Interviewer: The target is single-stranded DNA-binding protein from Tolypothrix sp. NIES-4075.

Target sequence: MNYINKVMLVGRCGQEPDLKYFESGAVKGSMSIAVRLPYRSEQALWFDLVAWGNQAVVIGNYVRKGTQIAITGEFGFDRYMHHLYYFQQI

Starting nanobody, numbered sequentially: QVQLVESGGGLVQPRGSLRLSCAASGFTSSILRMSWYRQAPGKEREMVSTILIVRGSTNYSDSVKGRFTISRDNAKNTVYLHMNSLKPEDTAVYYCNALLYGSSPWGQGTQVTVSS

This is the structural model for those sequences.
Amino acid sequence: MNYINKVMLVGRCGQEPDLKYFESGAVKGSMSIAVRLPYRSEQALWFDLVAWGNQAVVIGNYVRKGTQIAITGEFGFDRYMHHLYYFQQI
Amino acid sequence: QVQLVESGGGLVQPRGSLRLSCAASGFTSSILRMSWYRQAPGKEREMVSTILIVRGSTNYSDSVKGRFTISRDNAKNTVYLHMNSLKPEDTAVYYCNALLYGSSPWGQGTQVTVSS
């Protein structure tokens, strides 16, 4: 069974990224980005991003509040998140 | 070829202190993260401490918080684990692990034994 789940966004980090370290050695990186609408420059869409492993470490090292980033990821869903599980810098 | 060389292990009395070192060499890309893991006989390897090399942020497992400190010397490409208030439960082989772009090498390990 094949499917396509790909999202590409450019936005600015809203808050300092949060990194969580697990006993297994897994690393989870969480952040949000604001994506500006082309016709409504006063408004932004907010996306919650989650990255794991190497990508989480890259986020922790280089991404700060206000950093502009481009991401490629997959849309995920839970009750409070409508968003990407995957950070990839372009 | 990236190499990690651990040192500083040994036999120590309870409540004693020890400093482990992990020196990195032979890398062609930036080191992003250095971590210490440990493995006691019959147990799975577990994370002890980690440091993000660029940002300098540190993290510790709950079992070592307040007793162990990870630090770095970027000029020497070396990371240290300062272990204080050692307990017999800290007895293990301690491994250094690095994260680089494209690889995640391990050191050979150094034995730490805390006498019972």

All structures and binding effects here are computed predictions, not experimental findings.

Say we engineer p.Leu32Asn/p.Leu100Gly into the binder. Gain, loss or no real change?

Designer: A predicted gain, and this becomes the incumbent. In CDR1, Asn32 keeps leucine's backbone hydrogen bond to target Asn61 and adds one to target Asn54. In CDR3, Leu100 has no steady contact and Gly100 only grazes Asn54, while binder Leu99 gains target Gly53. The new bond plausibly helps, though the substitutions arrive together.

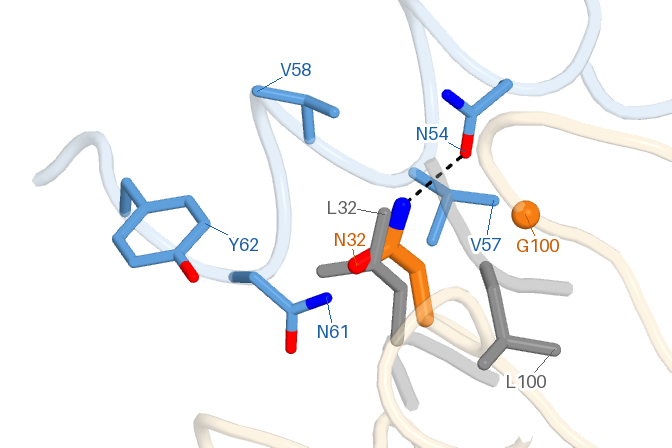
p.Leu32Asn/p.Leu100Gly near target Asn54 and Asn61, with old side chains gray, new ones orange and target residues blue. Each close-up shows one of several predicted models, with close polar atoms joined by dashes; the text follows the consensus of the predictions, so the two can differ.

Interviewer: Would you expect p.Asn32His to loosen the binder's hold?

Designer: Yes, the modelled hold loosens greatly. Histidine keeps the backbone bond to target Asn61 but loses the bond to Asn54, and binder Tyr101 leaves target Val58. The ring probably cannot reproduce the amide's geometry.

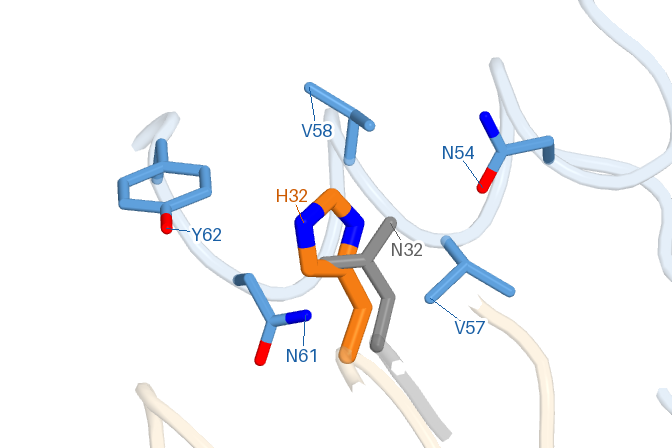
p.Asn32His beside target Asn54, Val58 and Asn61.

Interviewer: True or false: relative to the incumbent, p.Asn32Ser favors binding.

Designer: False; it is predicted to disfavor binding. Serine also retains the bond to target Asn61 but seems too short to reach Asn54. Binder Leu99 and Tyr101 lose target Gly53 and Val58, respectively. Polarity alone appears insufficient.

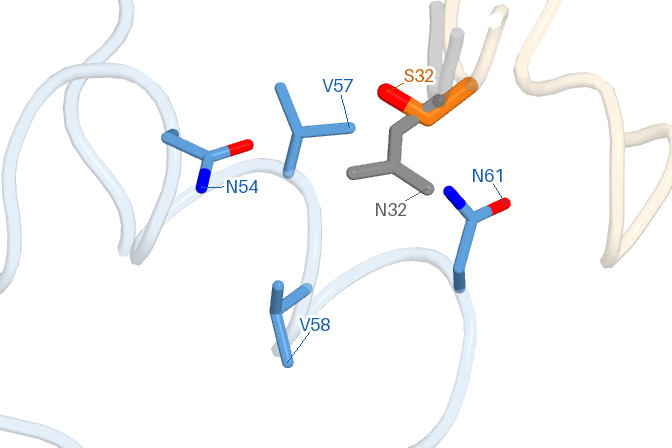
p.Asn32Ser beside target Asn54 and Asn61.

Interviewer: Would p.Leu99Thr leave the nanobody binding any differently?

Designer: Yes, more weakly, by prediction. Leu99 rests against target Gly53 and Asn54, whereas Thr99 meets Tyr21 in a shifted pose. Binder Asn32 trades both hydrogen bonds for one to Tyr21, and Arg33 loses target Val57, although Ile31 picks up a backbone bond to Asn61. A longer nonpolar side chain may anchor the original pose.

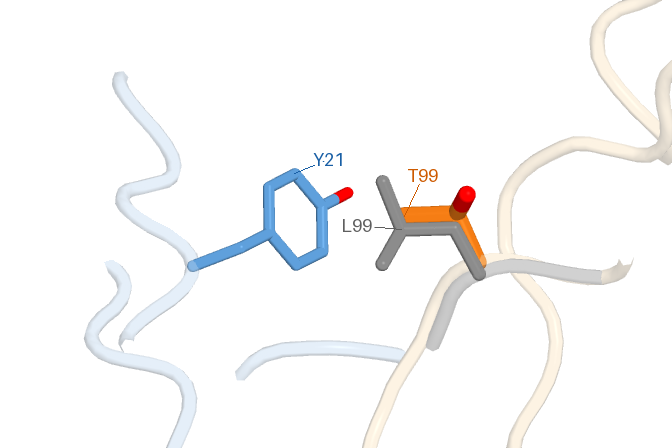
p.Leu99Thr near target Tyr21, with the old binder laid onto the new pose.

Interviewer: True or false: p.Val54Ile changes binding very little.

Designer: True, as computed, so the incumbent stays. Either side chain at this CDR2 position lies against target Asn61 and Tyr62, with the backbone bonded to Asn61. The extra carbon adds no new partner.

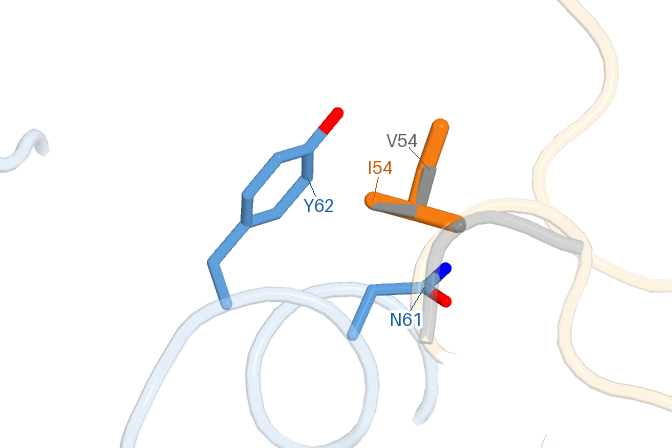
p.Val54Ile against target Asn61 and Tyr62.

Interviewer: With p.Val54Asn/p.Arg55Asn, would you call the binder stronger or weaker?

Designer: Much weaker in the prediction, with no reliable pose. Besides Val54's packing, the pair removes Arg55, which forms a salt bridge with target Glu16 and hydrogen-bonds to the backbone of Gly60 and Val63. Asparagine lacks that reach and charge, a likely cost, though neither substitution is isolated.

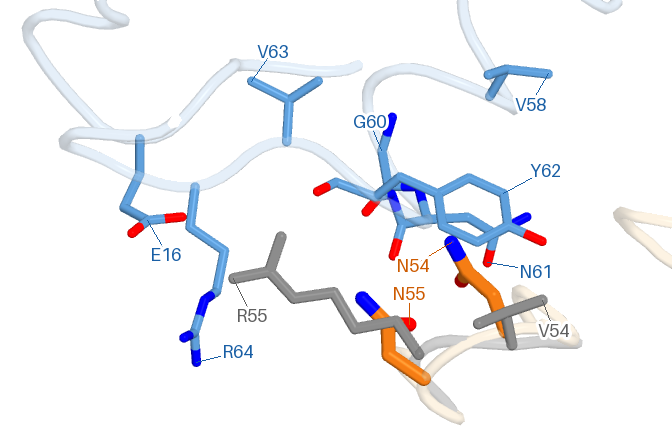
p.Val54Asn/p.Arg55Asn laid onto the earlier pose, near target Glu16, Gly60, Tyr62 and Val63.

Interviewer: Suppose we introduce p.Val54Met/p.Leu99Phe. Gain, loss or no real change?

Designer: A large predicted loss, and the binder has no convincing placement. Val54 sits against target Asn61 and Tyr62, and Leu99 against Gly53 and Asn54. Both replacements are larger, so crowding at either site is possible.

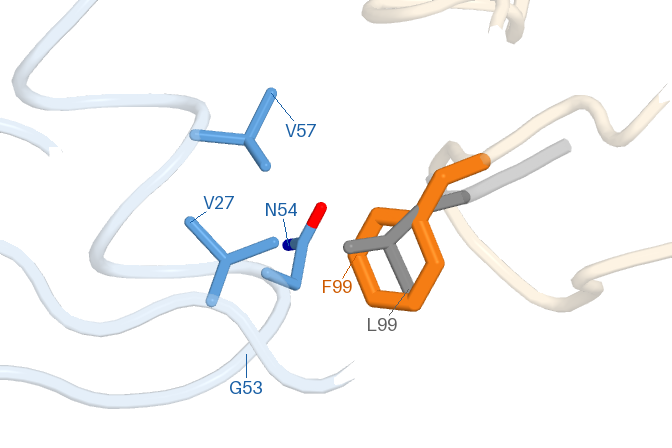
The p.Leu99Phe substitution near target Val27, Gly53, Asn54 and Val57.

Interviewer: Should p.Asn32Tyr/p.Thr50Met loosen the hold?

Designer: Yes, sharply, in the model, leaving the pose uncertain. Tyrosine replaces the amide bonded to target Asn54, while methionine lengthens a CDR2 side chain already touching target Tyr21. The result echoes histidine at 32, but Met50 could also contribute.

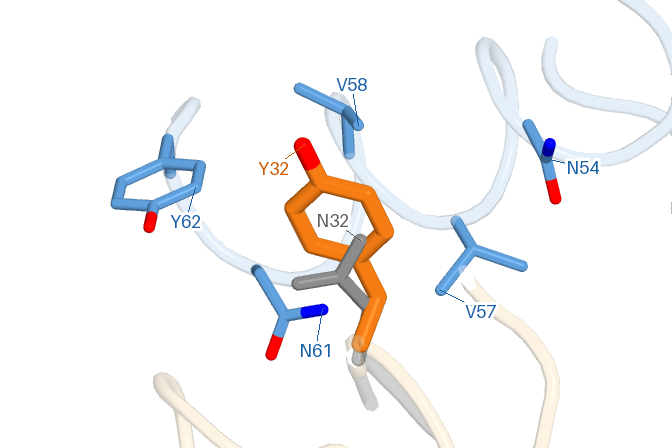
The p.Asn32Tyr substitution near target Asn54 and Asn61.

Interviewer: True or false: p.Asn32Leu/p.Val54Gly favors binding.

Designer: False; predicted binding suffers badly, and no dependable pose emerges. Leucine cannot hydrogen-bond through its side chain to target Asn54, and glycine offers no side chain to Asn61 and Tyr62. The starting binder docks with Leu32, so a more flexible CDR2 may be part of the trouble.

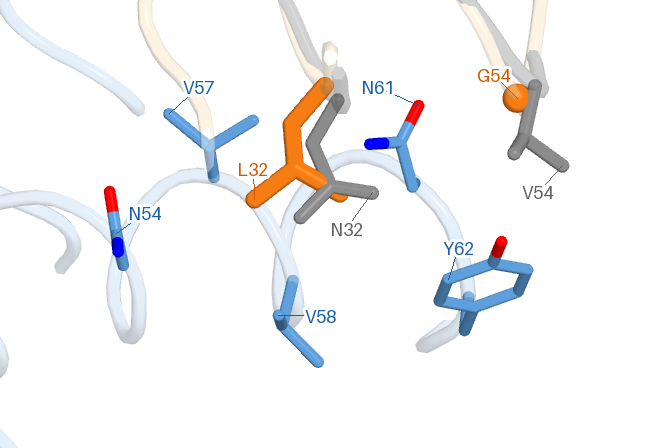
p.Asn32Leu/p.Val54Gly near target Asn54, Asn61 and Tyr62.

Interviewer: Would p.Val54Ala/p.Leu99Met make it bind any differently?

Designer: Yes, more strongly, by prediction, and both substitutions carry forward. Ala54 preserves valine's contacts. Met99 keeps target Gly53 and Asn54 and also reaches Val27 and Val57, while framework Arg45 gains a bond to target Ser24's backbone. Flexible methionine seems suited to this nonpolar patch, but its share is not isolated.

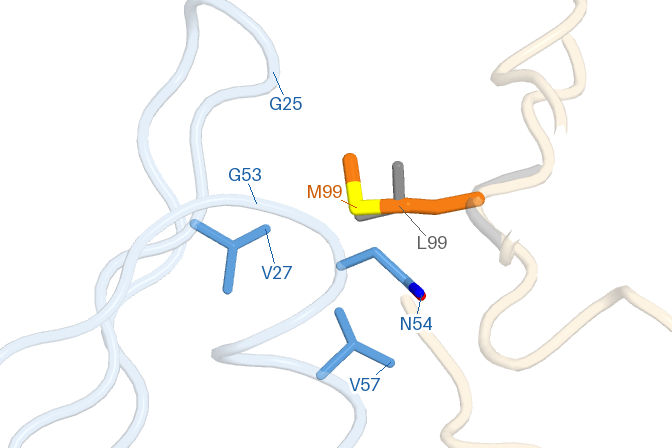
The p.Leu99Met substitution among target Val27, Gly53, Asn54 and Val57.

Interviewer: True or false: p.Arg33Met changes binding very little.

Designer: False; computed binding improves, giving a new incumbent. In CDR1, Arg33 lies against target Tyr21, Val27 and Val57 without a salt bridge. Met33 keeps Tyr21 and Val57, and binder Leu52 gains target Asn61, although the Arg45 bond and binder Asn59's contact with Tyr21 disappear. Removing a charge from nonpolar surroundings probably explains the gain.

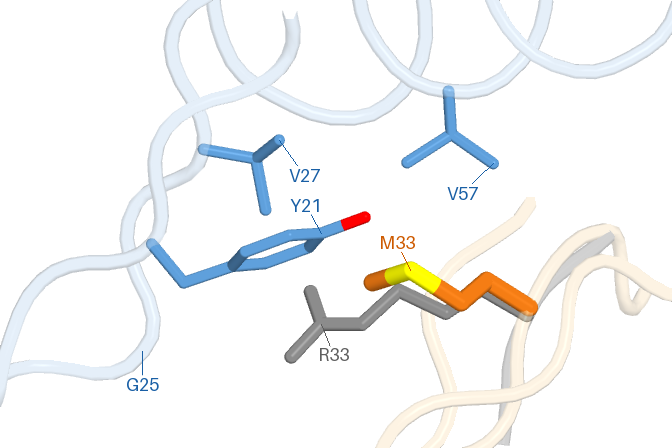
p.Arg33Met beside target Tyr21, Val27 and Val57.

Interviewer: Does p.Leu52Gln/p.Gly100Tyr give a stronger or weaker binder?

Designer: A far weaker one, as modelled. Leu52 in CDR2 nestles against target Leu19, Gly60 and Asn61, which polar glutamine only brushes. Tyr100, like glycine, hardly meets target Asn54. Small gains by binder Asn32 and Asn59 do not compensate, and the lost leucine packing is my main suspect.

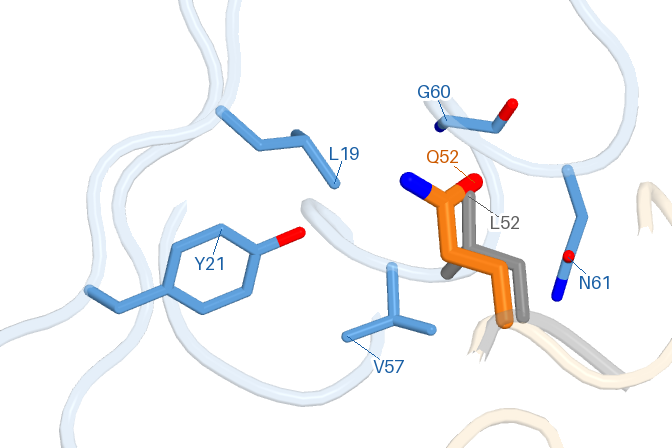
The p.Leu52Gln substitution near target Leu19, Gly60 and Asn61.

Interviewer: Say we make p.Ala54Ile/p.Tyr101Arg. Gain, loss or no real change?

Designer: No real predicted change, so neither is kept. Ile54 matches alanine's contacts with target Asn61 and Tyr62. In CDR3, Tyr101 rests on target Asn54 and Val58, whereas arginine merely skims Asn54. Both positions look tolerant, unless their effects cancel.

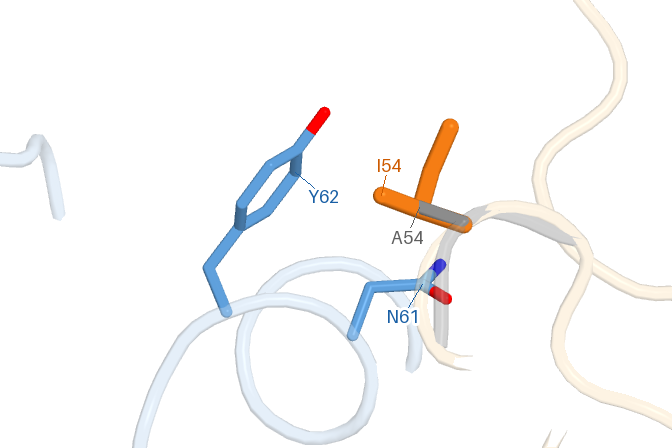
The p.Ala54Ile substitution against target Asn61 and Tyr62.

Interviewer: Would you expect p.Leu52Asp/p.Gly100Arg to loosen the hold?

Designer: Yes, the predicted hold is much looser, with no trustworthy pose. Aspartate puts a charge where leucine meets target Leu19 and Gly60, which is probably costly. Arginine adds bulk and charge at a position with little contact, and its effect cannot be separated.

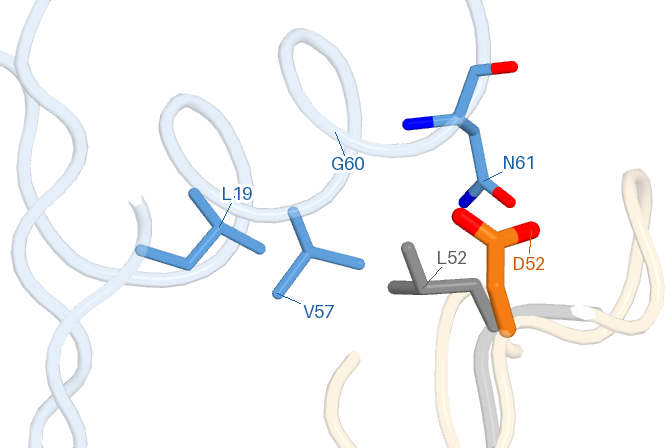
The p.Leu52Asp substitution laid onto the earlier pose, near target Leu19, Gly60 and Asn61.

Interviewer: True or false: p.Thr50Ile/p.Ile53Pro favors binding.

Designer: False; it strongly disfavors predicted binding. Position 50 still meets target Tyr21, and 53 still grazes Asn61, so those contacts explain little. Binder Asn32 and Met33 gain some packing, but Met47 loses target Tyr21 and Leu52 loses Leu19. Proline may distort CDR2, or isoleucine may displace its neighbors.

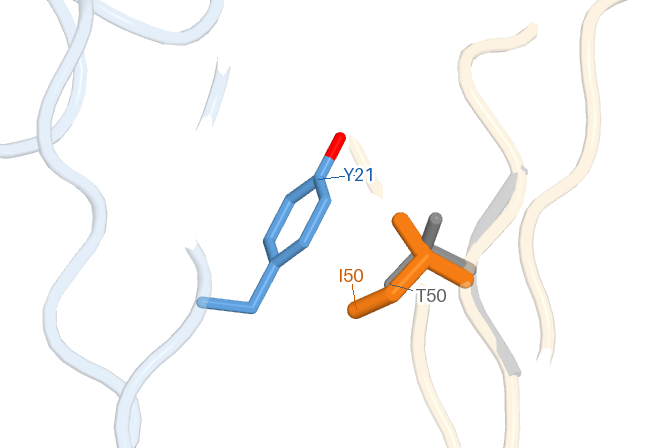
The p.Thr50Ile substitution beside target Tyr21.

Interviewer: Would p.Leu52Val leave it binding any differently?

Designer: Yes, far more weakly in the model, which finds no credible pose. Valine is nonpolar too, but shorter and branched nearer the backbone. It probably cannot span target Leu19, Gly60 and Asn61 as leucine does, and here the substitution acts alone.

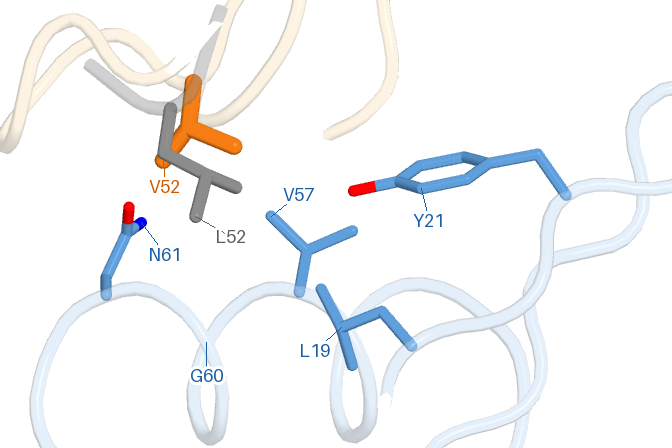
p.Leu52Val near target Leu19, Gly60 and Asn61.

Interviewer: True or false: p.Tyr101Gln changes binding very little.

Designer: True, by prediction, and the incumbent stands. Glutamine gives up tyrosine's packing on target Asn54 and Val58, only brushing Asn54, while framework Glu44 comes against target Glu23. As with arginine, the ring appears dispensable.

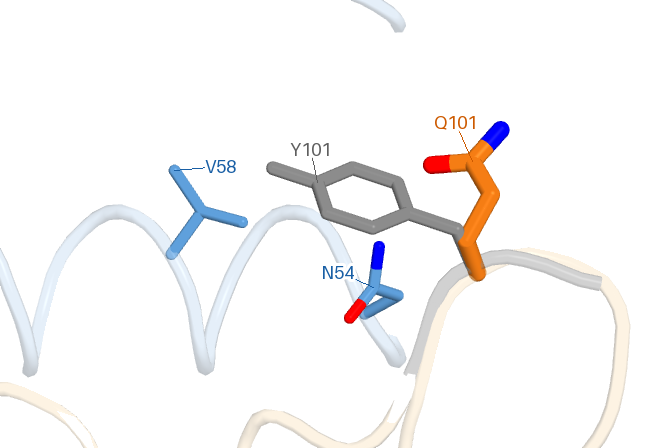
p.Tyr101Gln near target Asn54 and Val58.

Interviewer: Which design comes out best overall?

Designer: The one carrying p.Leu32Asn/p.Arg33Met/p.Val54Ala/p.Leu99Met/p.Leu100Gly. It is predicted to bind far better than the starting nanobody, with a confidently modelled interface.

Final sequence: QVQLVESGGGLVQPRGSLRLSCAASGFTSSINMMSWYRQAPGKEREMVSTILIARGSTNYSDSVKGRFTISRDNAKNTVYLHMNSLKPEDTAVYYCNAMGYGSSPWGQGTQVTVSS

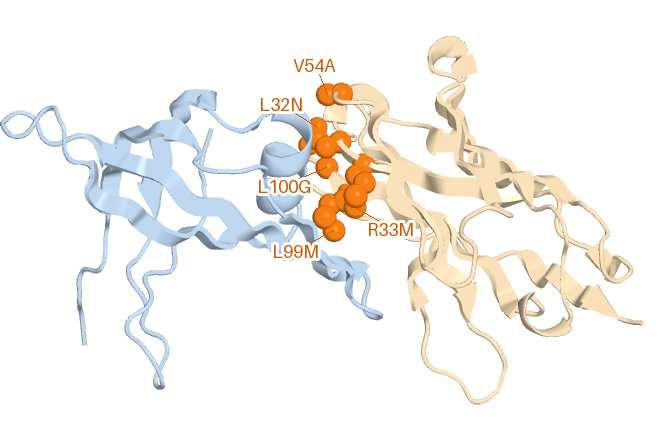
The final complex, with the target pale blue, the binder pale orange and side chains that differ from the start as orange spheres.

Interviewer: What does this target want from a binder?

Designer: The predictions favor polar anchors around a nonpolar center. Binder Asn32 bonds to target Asn54, and the backbone at 32, 54 and 55 bonds to target Asn61. Arg55 pairs with target Glu16, although it is never changed alone.

For packing, they favor leucine at 52 against target Leu19 and Gly60, methionine at 33 against Tyr21 and Val57, and methionine at 99 reaching Val27 and Val57. Position 54 accepts alanine, valine or isoleucine, and 101 is permissive.

They disfavor histidine or serine at 32, shorter side chains at 52 or 99, and charge at 33. Polar residues at 52, phenylalanine at 99, proline at 53, larger residues at 50, and glycine, asparagine or methionine at 54 also warrant caution, though that evidence comes only from paired substitutions.